The target is dynein light chain from Trichuris.

Target sequence: MPKEAFIKIVDMPENMRQRAVDLAKEALEKFEVEREMASYLKKGFEQTFGPTWHCIVGRQFSSYVTHENGSYIYFYLGKEAWLLFKSA

Starting binder sequence: MSDKIRIRTITFFDDDNKELKREKVNTIREALLAIVDYLEEGKKFDSAELETEEGETGQISVSSDGKSAALYLEGKVVWIPISSKEAVENYKFN

None of these binders was made or tested in a lab, so every structure and binding effect here is a prediction.

## Mutant 1: Positions 60, 74 and 87

Problem: What does p.Ile60Val/p.Glu74Asp/p.Ala87Ser do in the binder's strand 4, a loop and helix 2?

Solution: It is expected to enhance affinity and becomes the parent sequence, the base for further swaps. None of these positions steadily touches the target before or after, and binder Ala70 loses contact with target Phe85, so the contacts don't explain the gain.

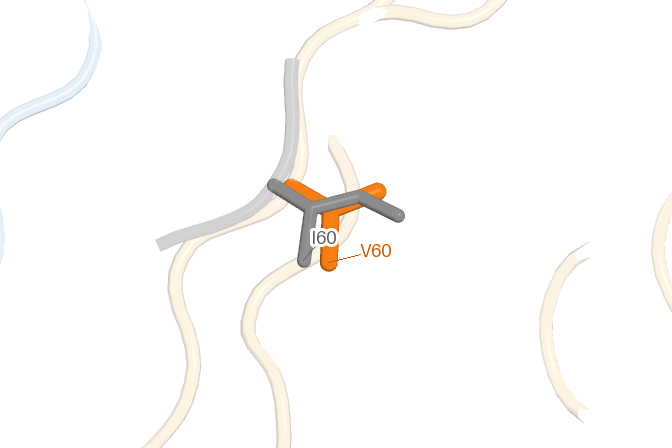
The p.Ile60Val swap, with the old side chain gray and the new orange; target residues, blue in close-ups, are too distant to appear here. These views use one predicted model apiece and draw its polar contacts as dashes; the description keeps to bonds found in a majority of the models.

## Mutant 2: Position 15

Problem: How does the loop swap p.Asp15Pro fare?

Solution: Predicted affinity is essentially unchanged, and the parent sequence stays. Both residues make a backbone hydrogen bond with target Lys43, suggesting the side chain matters little.

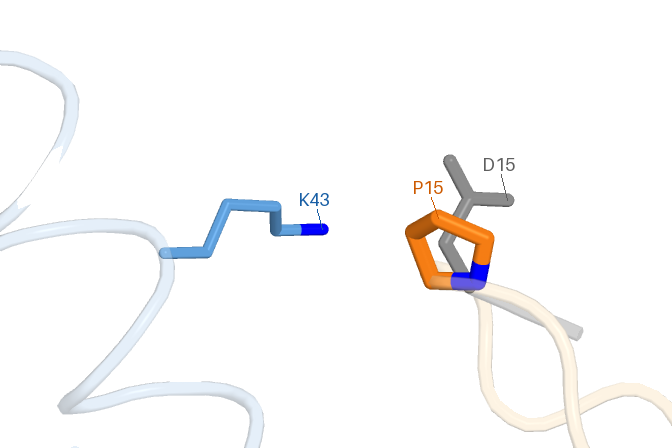
The p.Asp15Pro swap beside target Lys43.

## Mutant 3: Positions 62, 64 and 77

Problem: What follows from p.Val62Arg/p.Ser64Asp/p.Val77Ala, in strand 4, a loop and strand 6?

Solution: A much weaker binder is expected, and it cannot be placed reliably on the target. In the parent sequence, binder Ser64 hydrogen-bonds to target Thr52, while binder Val77 nestles against target Ile56, Phe61, Ser63 and Leu83. Alanine may underfill that mostly hydrophobic patch, though the other swaps could also be responsible.

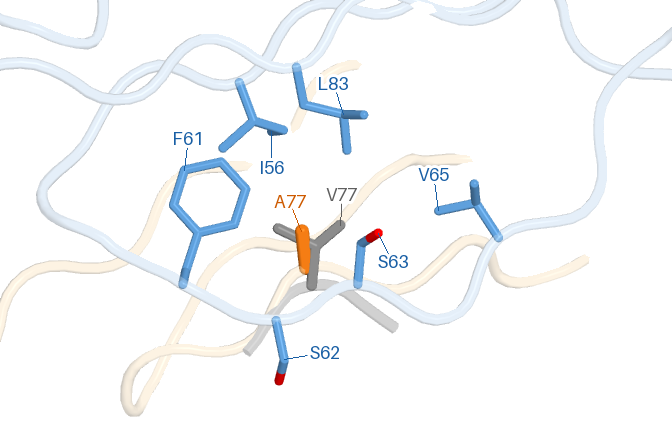
The p.Val77Ala swap with target Ile56, Phe61, Ser62, Ser63, Val65 and Leu83.

## Mutant 4: Position 64

Problem: What does p.Ser64Thr do in its loop?

Solution: Affinity is expected to stay about level, so serine remains. Threonine also has a hydroxyl, and it preserves the hydrogen bond and packing with target Thr52.

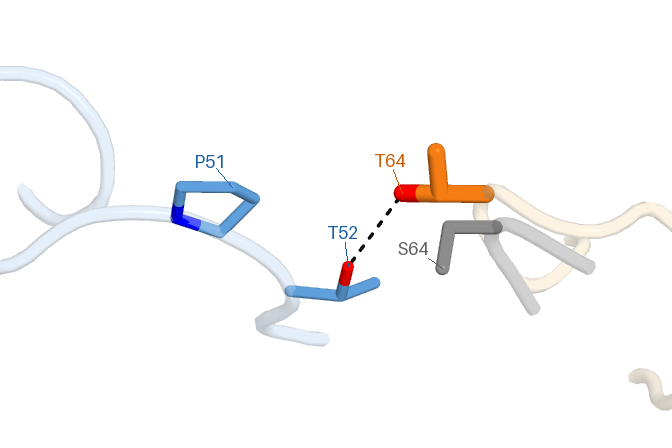
The p.Ser64Thr swap near target Pro51 and Thr52.

## Mutant 5: Position 72

Problem: How does p.Tyr72Leu fare on strand 5?

Solution: It is expected to enhance affinity greatly and becomes the parent sequence. Leucine keeps tyrosine's contacts with target Ile56 and Phe61, but gives up target Gly58 and a hydrogen bond to the backbone of target Arg59.

Among other shifts, binder Gln59 moves its packing from target Arg35 to Ile56, and binder Ser61 gains a backbone hydrogen bond with target His54. A smaller hydrophobic side chain may let the binder's sheet settle better.

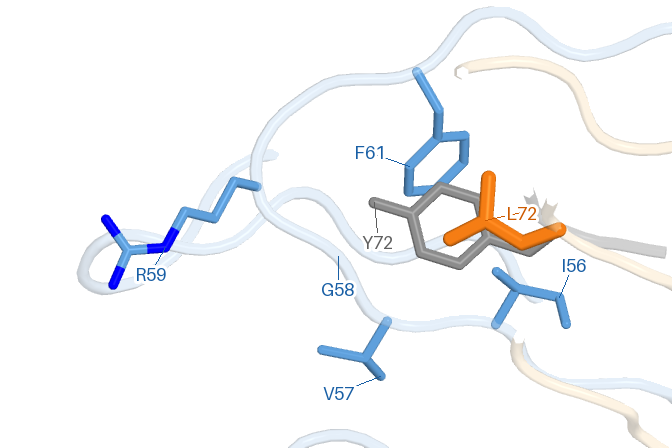
The p.Tyr72Leu swap with target Ile56, Val57, Gly58, Arg59 and Phe61.

## Mutant 6: Positions 59, 65 and 70

Problem: What about p.Gln59Asn/p.Asp65Ser/p.Ala70Phe, spanning strand 4, a loop and strand 5?

Solution: It is expected to reduce affinity sharply. The shorter binder Asn59 touches target Arg35 but loses target Ile56 and the hydrogen bond to target Val57's backbone. Binder Phe70 trades target Ile56 for Val65, and binder Ser61 and Ser68 lose hydrogen bonds with target His54. Lost reach and crowding are both plausible causes.

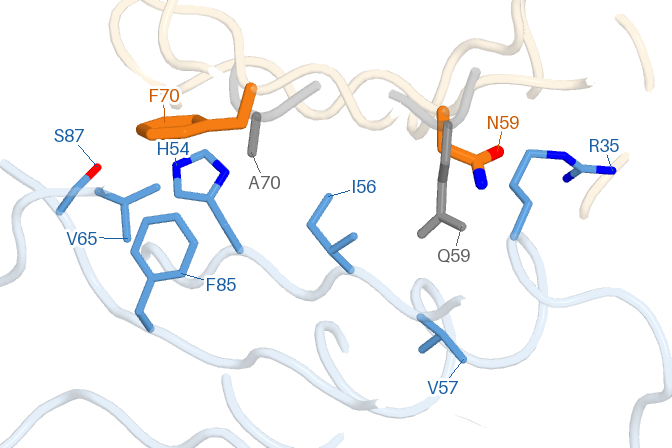
The p.Gln59Asn/p.Ala70Phe swaps amid target Arg35, His54, Ile56, Val57, Val65 and Phe85.

## Mutant 7: Positions 48, 62 and 65

Problem: What does p.Ala48Arg/p.Val62Leu/p.Asp65Pro do in strands 3 and 4 and a loop?

Solution: This is expected to be a far weaker binder. Binder position 48 still only grazes target Arg35, position 62 keeps its backbone hydrogen bond with target Lys42, and position 65 loses a faint contact with target Thr52. These contacts explain little, though repulsion between arginines or loop strain from proline might contribute.

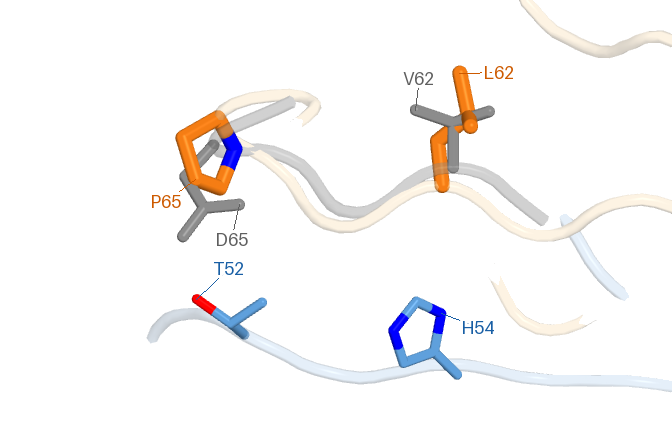
The p.Val62Leu/p.Asp65Pro swaps near target Thr52 and His54.

## Mutant 8: Positions 13, 48 and 68

Problem: How does p.Phe13Asn/p.Ala48Ile/p.Ser68Ile fare across strands 1, 3 and 5?

Solution: Predicted affinity falls steeply, and no dependable bound structure emerges. The swaps remove binder Phe13's ring from target Arg35, add bulk nearby, and delete the hydroxyl of binder Ser68, which hydrogen-bonds to target His54 and Ser87. Their effects cannot be separated.

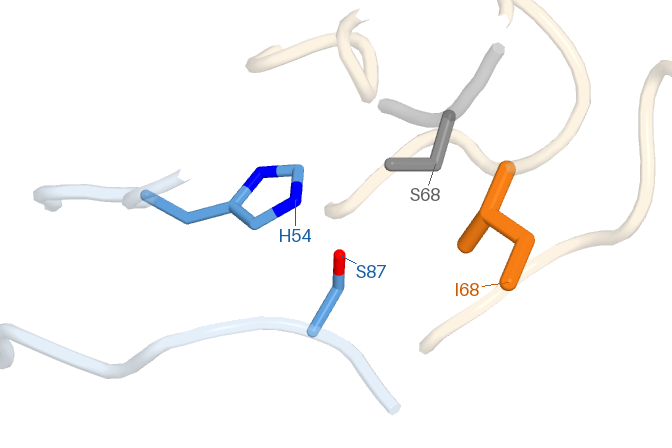
The p.Ser68Ile swap beside target His54 and Ser87.

## Mutant 9: Position 79

Problem: What happens with p.Trp79Met on strand 6?

Solution: It is expected to reduce affinity greatly. Tryptophan lies against target Phe85 and Ala88 and hydrogen-bonds to target Ser87. Methionine touches target His54, Val65 and Phe85 but lacks that bond, and its flexible chain probably substitutes poorly for a broad ring.

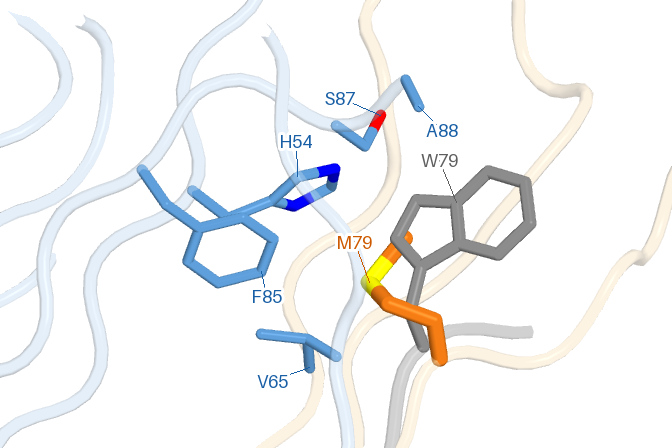
The p.Trp79Met swap with target His54, Val65, Phe85, Ser87 and Ala88.

## Mutant 10: Position 72

Problem: What does p.Leu72Met do on strand 5?

Solution: A weaker binder is expected. Both residues touch target Ile56 and Phe61, but binder Asn17 and Ser68 lose hydrogen bonds to target Arg35 and Ser87, respectively. Branched leucine may fit this patch more snugly than flexible methionine.

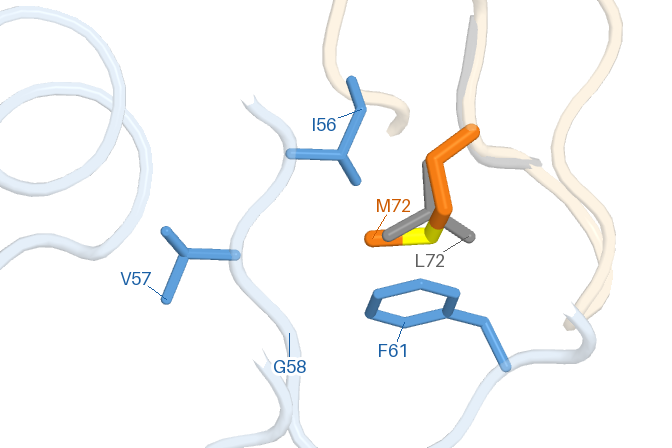
The p.Leu72Met swap with target Ile56, Val57, Gly58 and Phe61.

## Mutant 11: Positions 48, 61 and 70

Problem: What follows from p.Ala48Lys/p.Ser61Ala/p.Ala70Gly, on strands 3, 4 and 5?

Solution: It is expected to reduce affinity severely, leaving the binder's placement uncertain. In the parent sequence, binder Ser61 hydrogen-bonds to target His54, and binder Ala70 touches target His54, Ile56 and Phe85. Trimming either could hurt, as could a positive lysine near target Arg35.

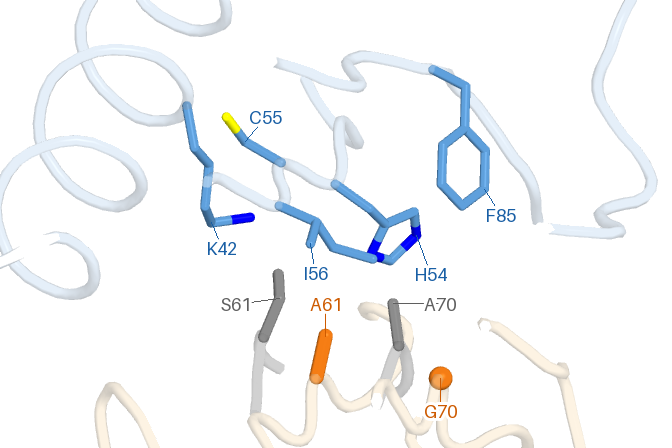
The p.Ser61Ala/p.Ala70Gly swaps with target Lys42, His54, Cys55, Ile56 and Phe85.

## Mutant 12: Position 64

Problem: How does the loop swap p.Ser64Gln fare?

Solution: The mutant is expected to be a much weaker binder. Both residues merely brush target Glu46, Pro51 and Thr52, so local contacts offer no explanation. The longer side chain may disturb its neighbors: binder Ser61 loses packing with target His54, and binder Ser68 its hydrogen bond to target Ser87.

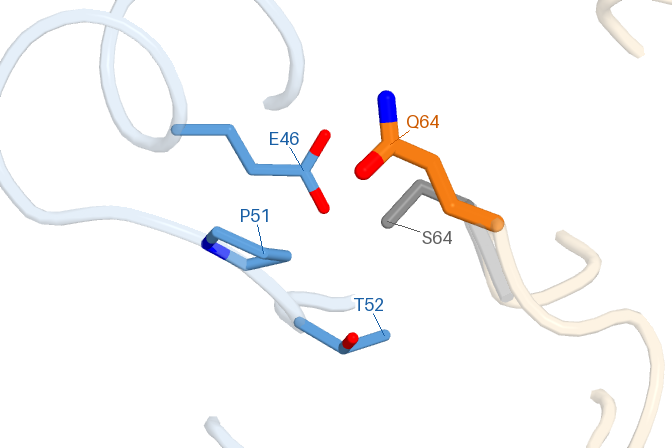
The p.Ser64Gln swap near target Glu46, Pro51 and Thr52.

## Mutant 13: Position 70

Problem: What does p.Ala70Gly do alone on strand 5?

Solution: It is expected to reduce affinity drastically, with no trustworthy bound arrangement. Glycine removes the methyl group that meets target His54, Ile56 and Phe85, probably leaving a gap and loosening the strand. This swap could account for mutant 11, although its companions there may hurt too.

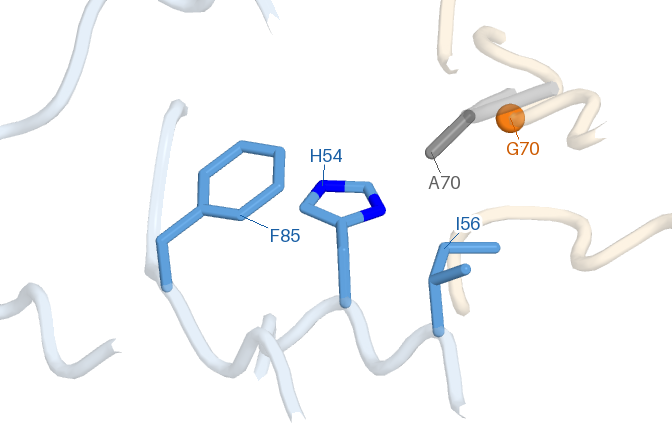
The p.Ala70Gly swap with target His54, Ile56 and Phe85.

## Mutant 14: Position 45

Problem: What happens with the loop swap p.Phe45Val?

Solution: This is expected to be a stronger binder and becomes the parent sequence. Neither residue steadily touches the target, so the effect is probably indirect. Binder Asp16 replaces binder Asp46 in a salt bridge with target Lys43, and Asp46 gains a backbone hydrogen bond with target Lys42. Engaging these lysines differently may outweigh the hydrogen bonds that binder Asn17 and Ser47 lose with target Arg35.

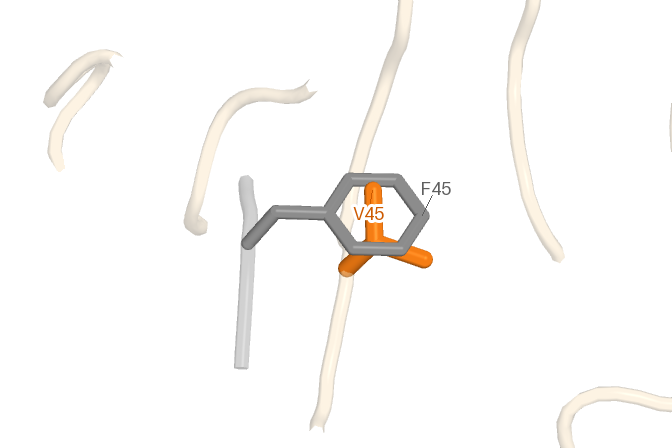
The p.Phe45Val swap, with no target residue near enough to draw.

## Mutant 15: Positions 59, 62 and 77

Problem: What about p.Gln59Asn/p.Val62Gly/p.Val77Met, on strands 4 and 6?

Solution: A large drop in affinity is expected, and the complex cannot be modelled reliably. Asparagine may fall short of glutamine's partner, target Val57. Glycine may loosen the backbone that bonds with target Lys42, and methionine may crowd valine's site at target Ile56, Phe61 and Leu83. No single swap can be blamed.

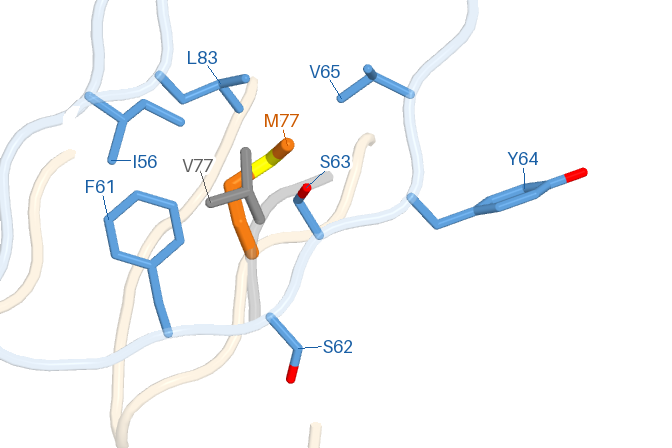
The p.Val77Met swap amid target Ile56, Phe61, Ser62, Tyr64 and Leu83.

## Mutant 16: Positions 13, 46 and 64

Problem: How does p.Phe13Ile/p.Asp46His/p.Ser64Thr fare in strands 1 and 3 and a loop?

Solution: It is expected to reduce affinity greatly. Binder Ile13 still touches target Arg35, and binder Thr64 keeps serine's hydrogen bond to target Glu46. Binder His46 adds packing but forfeits aspartate's salt bridge with target Lys42, while binder Asp16 loses its bridge to target Lys43. Lost charge pairing is a plausible cause, though not an isolated one.

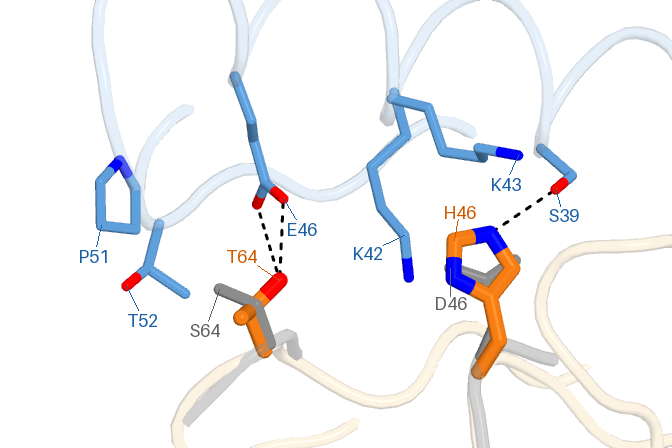
The p.Asp46His/p.Ser64Thr swaps with target Ser39, Lys42, Lys43, Glu46, Pro51 and Thr52.

## What the target wants

The best design is mutant 14, which carries p.Phe45Val/p.Ile60Val/p.Tyr72Leu/p.Glu74Asp/p.Ala87Ser and is expected to be a far stronger binder than the start.

Final binder sequence: MSDKIRIRTITFFDDDNKELKREKVNTIREALLAIVDYLEEGKKVDSAELETEEGETGQVSVSSDGKSAALLLDGKVVWIPISSKESVENYKFN

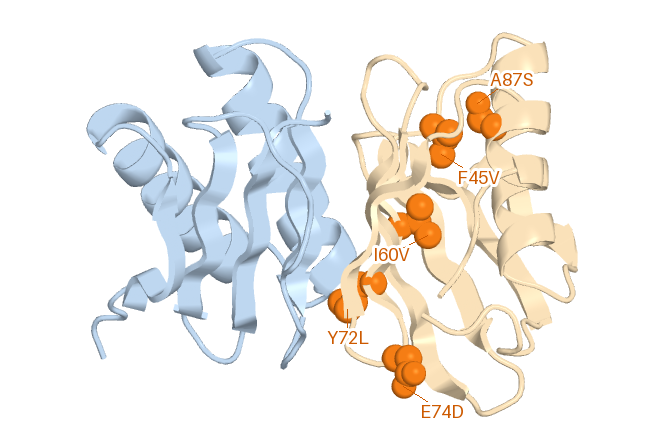
The final complex, with the target pale blue, the binder pale orange and side chains that differ from the start as orange spheres.

The predictions favor closely fitted hydrophobic side chains over the target's strands. Single swaps support binder Ala70 against target His54, Ile56 and Phe85, binder Leu72 against target Ile56 and Phe61, and binder Trp79 at target Phe85 and Ser87. They also favor a small hydroxyl residue at binder position 64 and, away from direct contact, valine over phenylalanine at 45.

Combined swaps give less certain support for the rest. Binder Val77 covers the hydrophobic patch and pairs its backbone with target Ser62. Small, polar binder Ser61 and Ser68 bond to target His54, and binder Gln59 reaches target Val57. Along the target's helix, acidic binder Asp16 and Asp46 meet the lysines, while the ring of binder Phe13 rests against target Arg35.

The predictions argue against glycine at binder position 70, tyrosine or methionine at 72, methionine at 79 and glutamine at 64. They also suggest caution about resizing Val77 or removing the negative charge that faces target Lys42 and Lys43.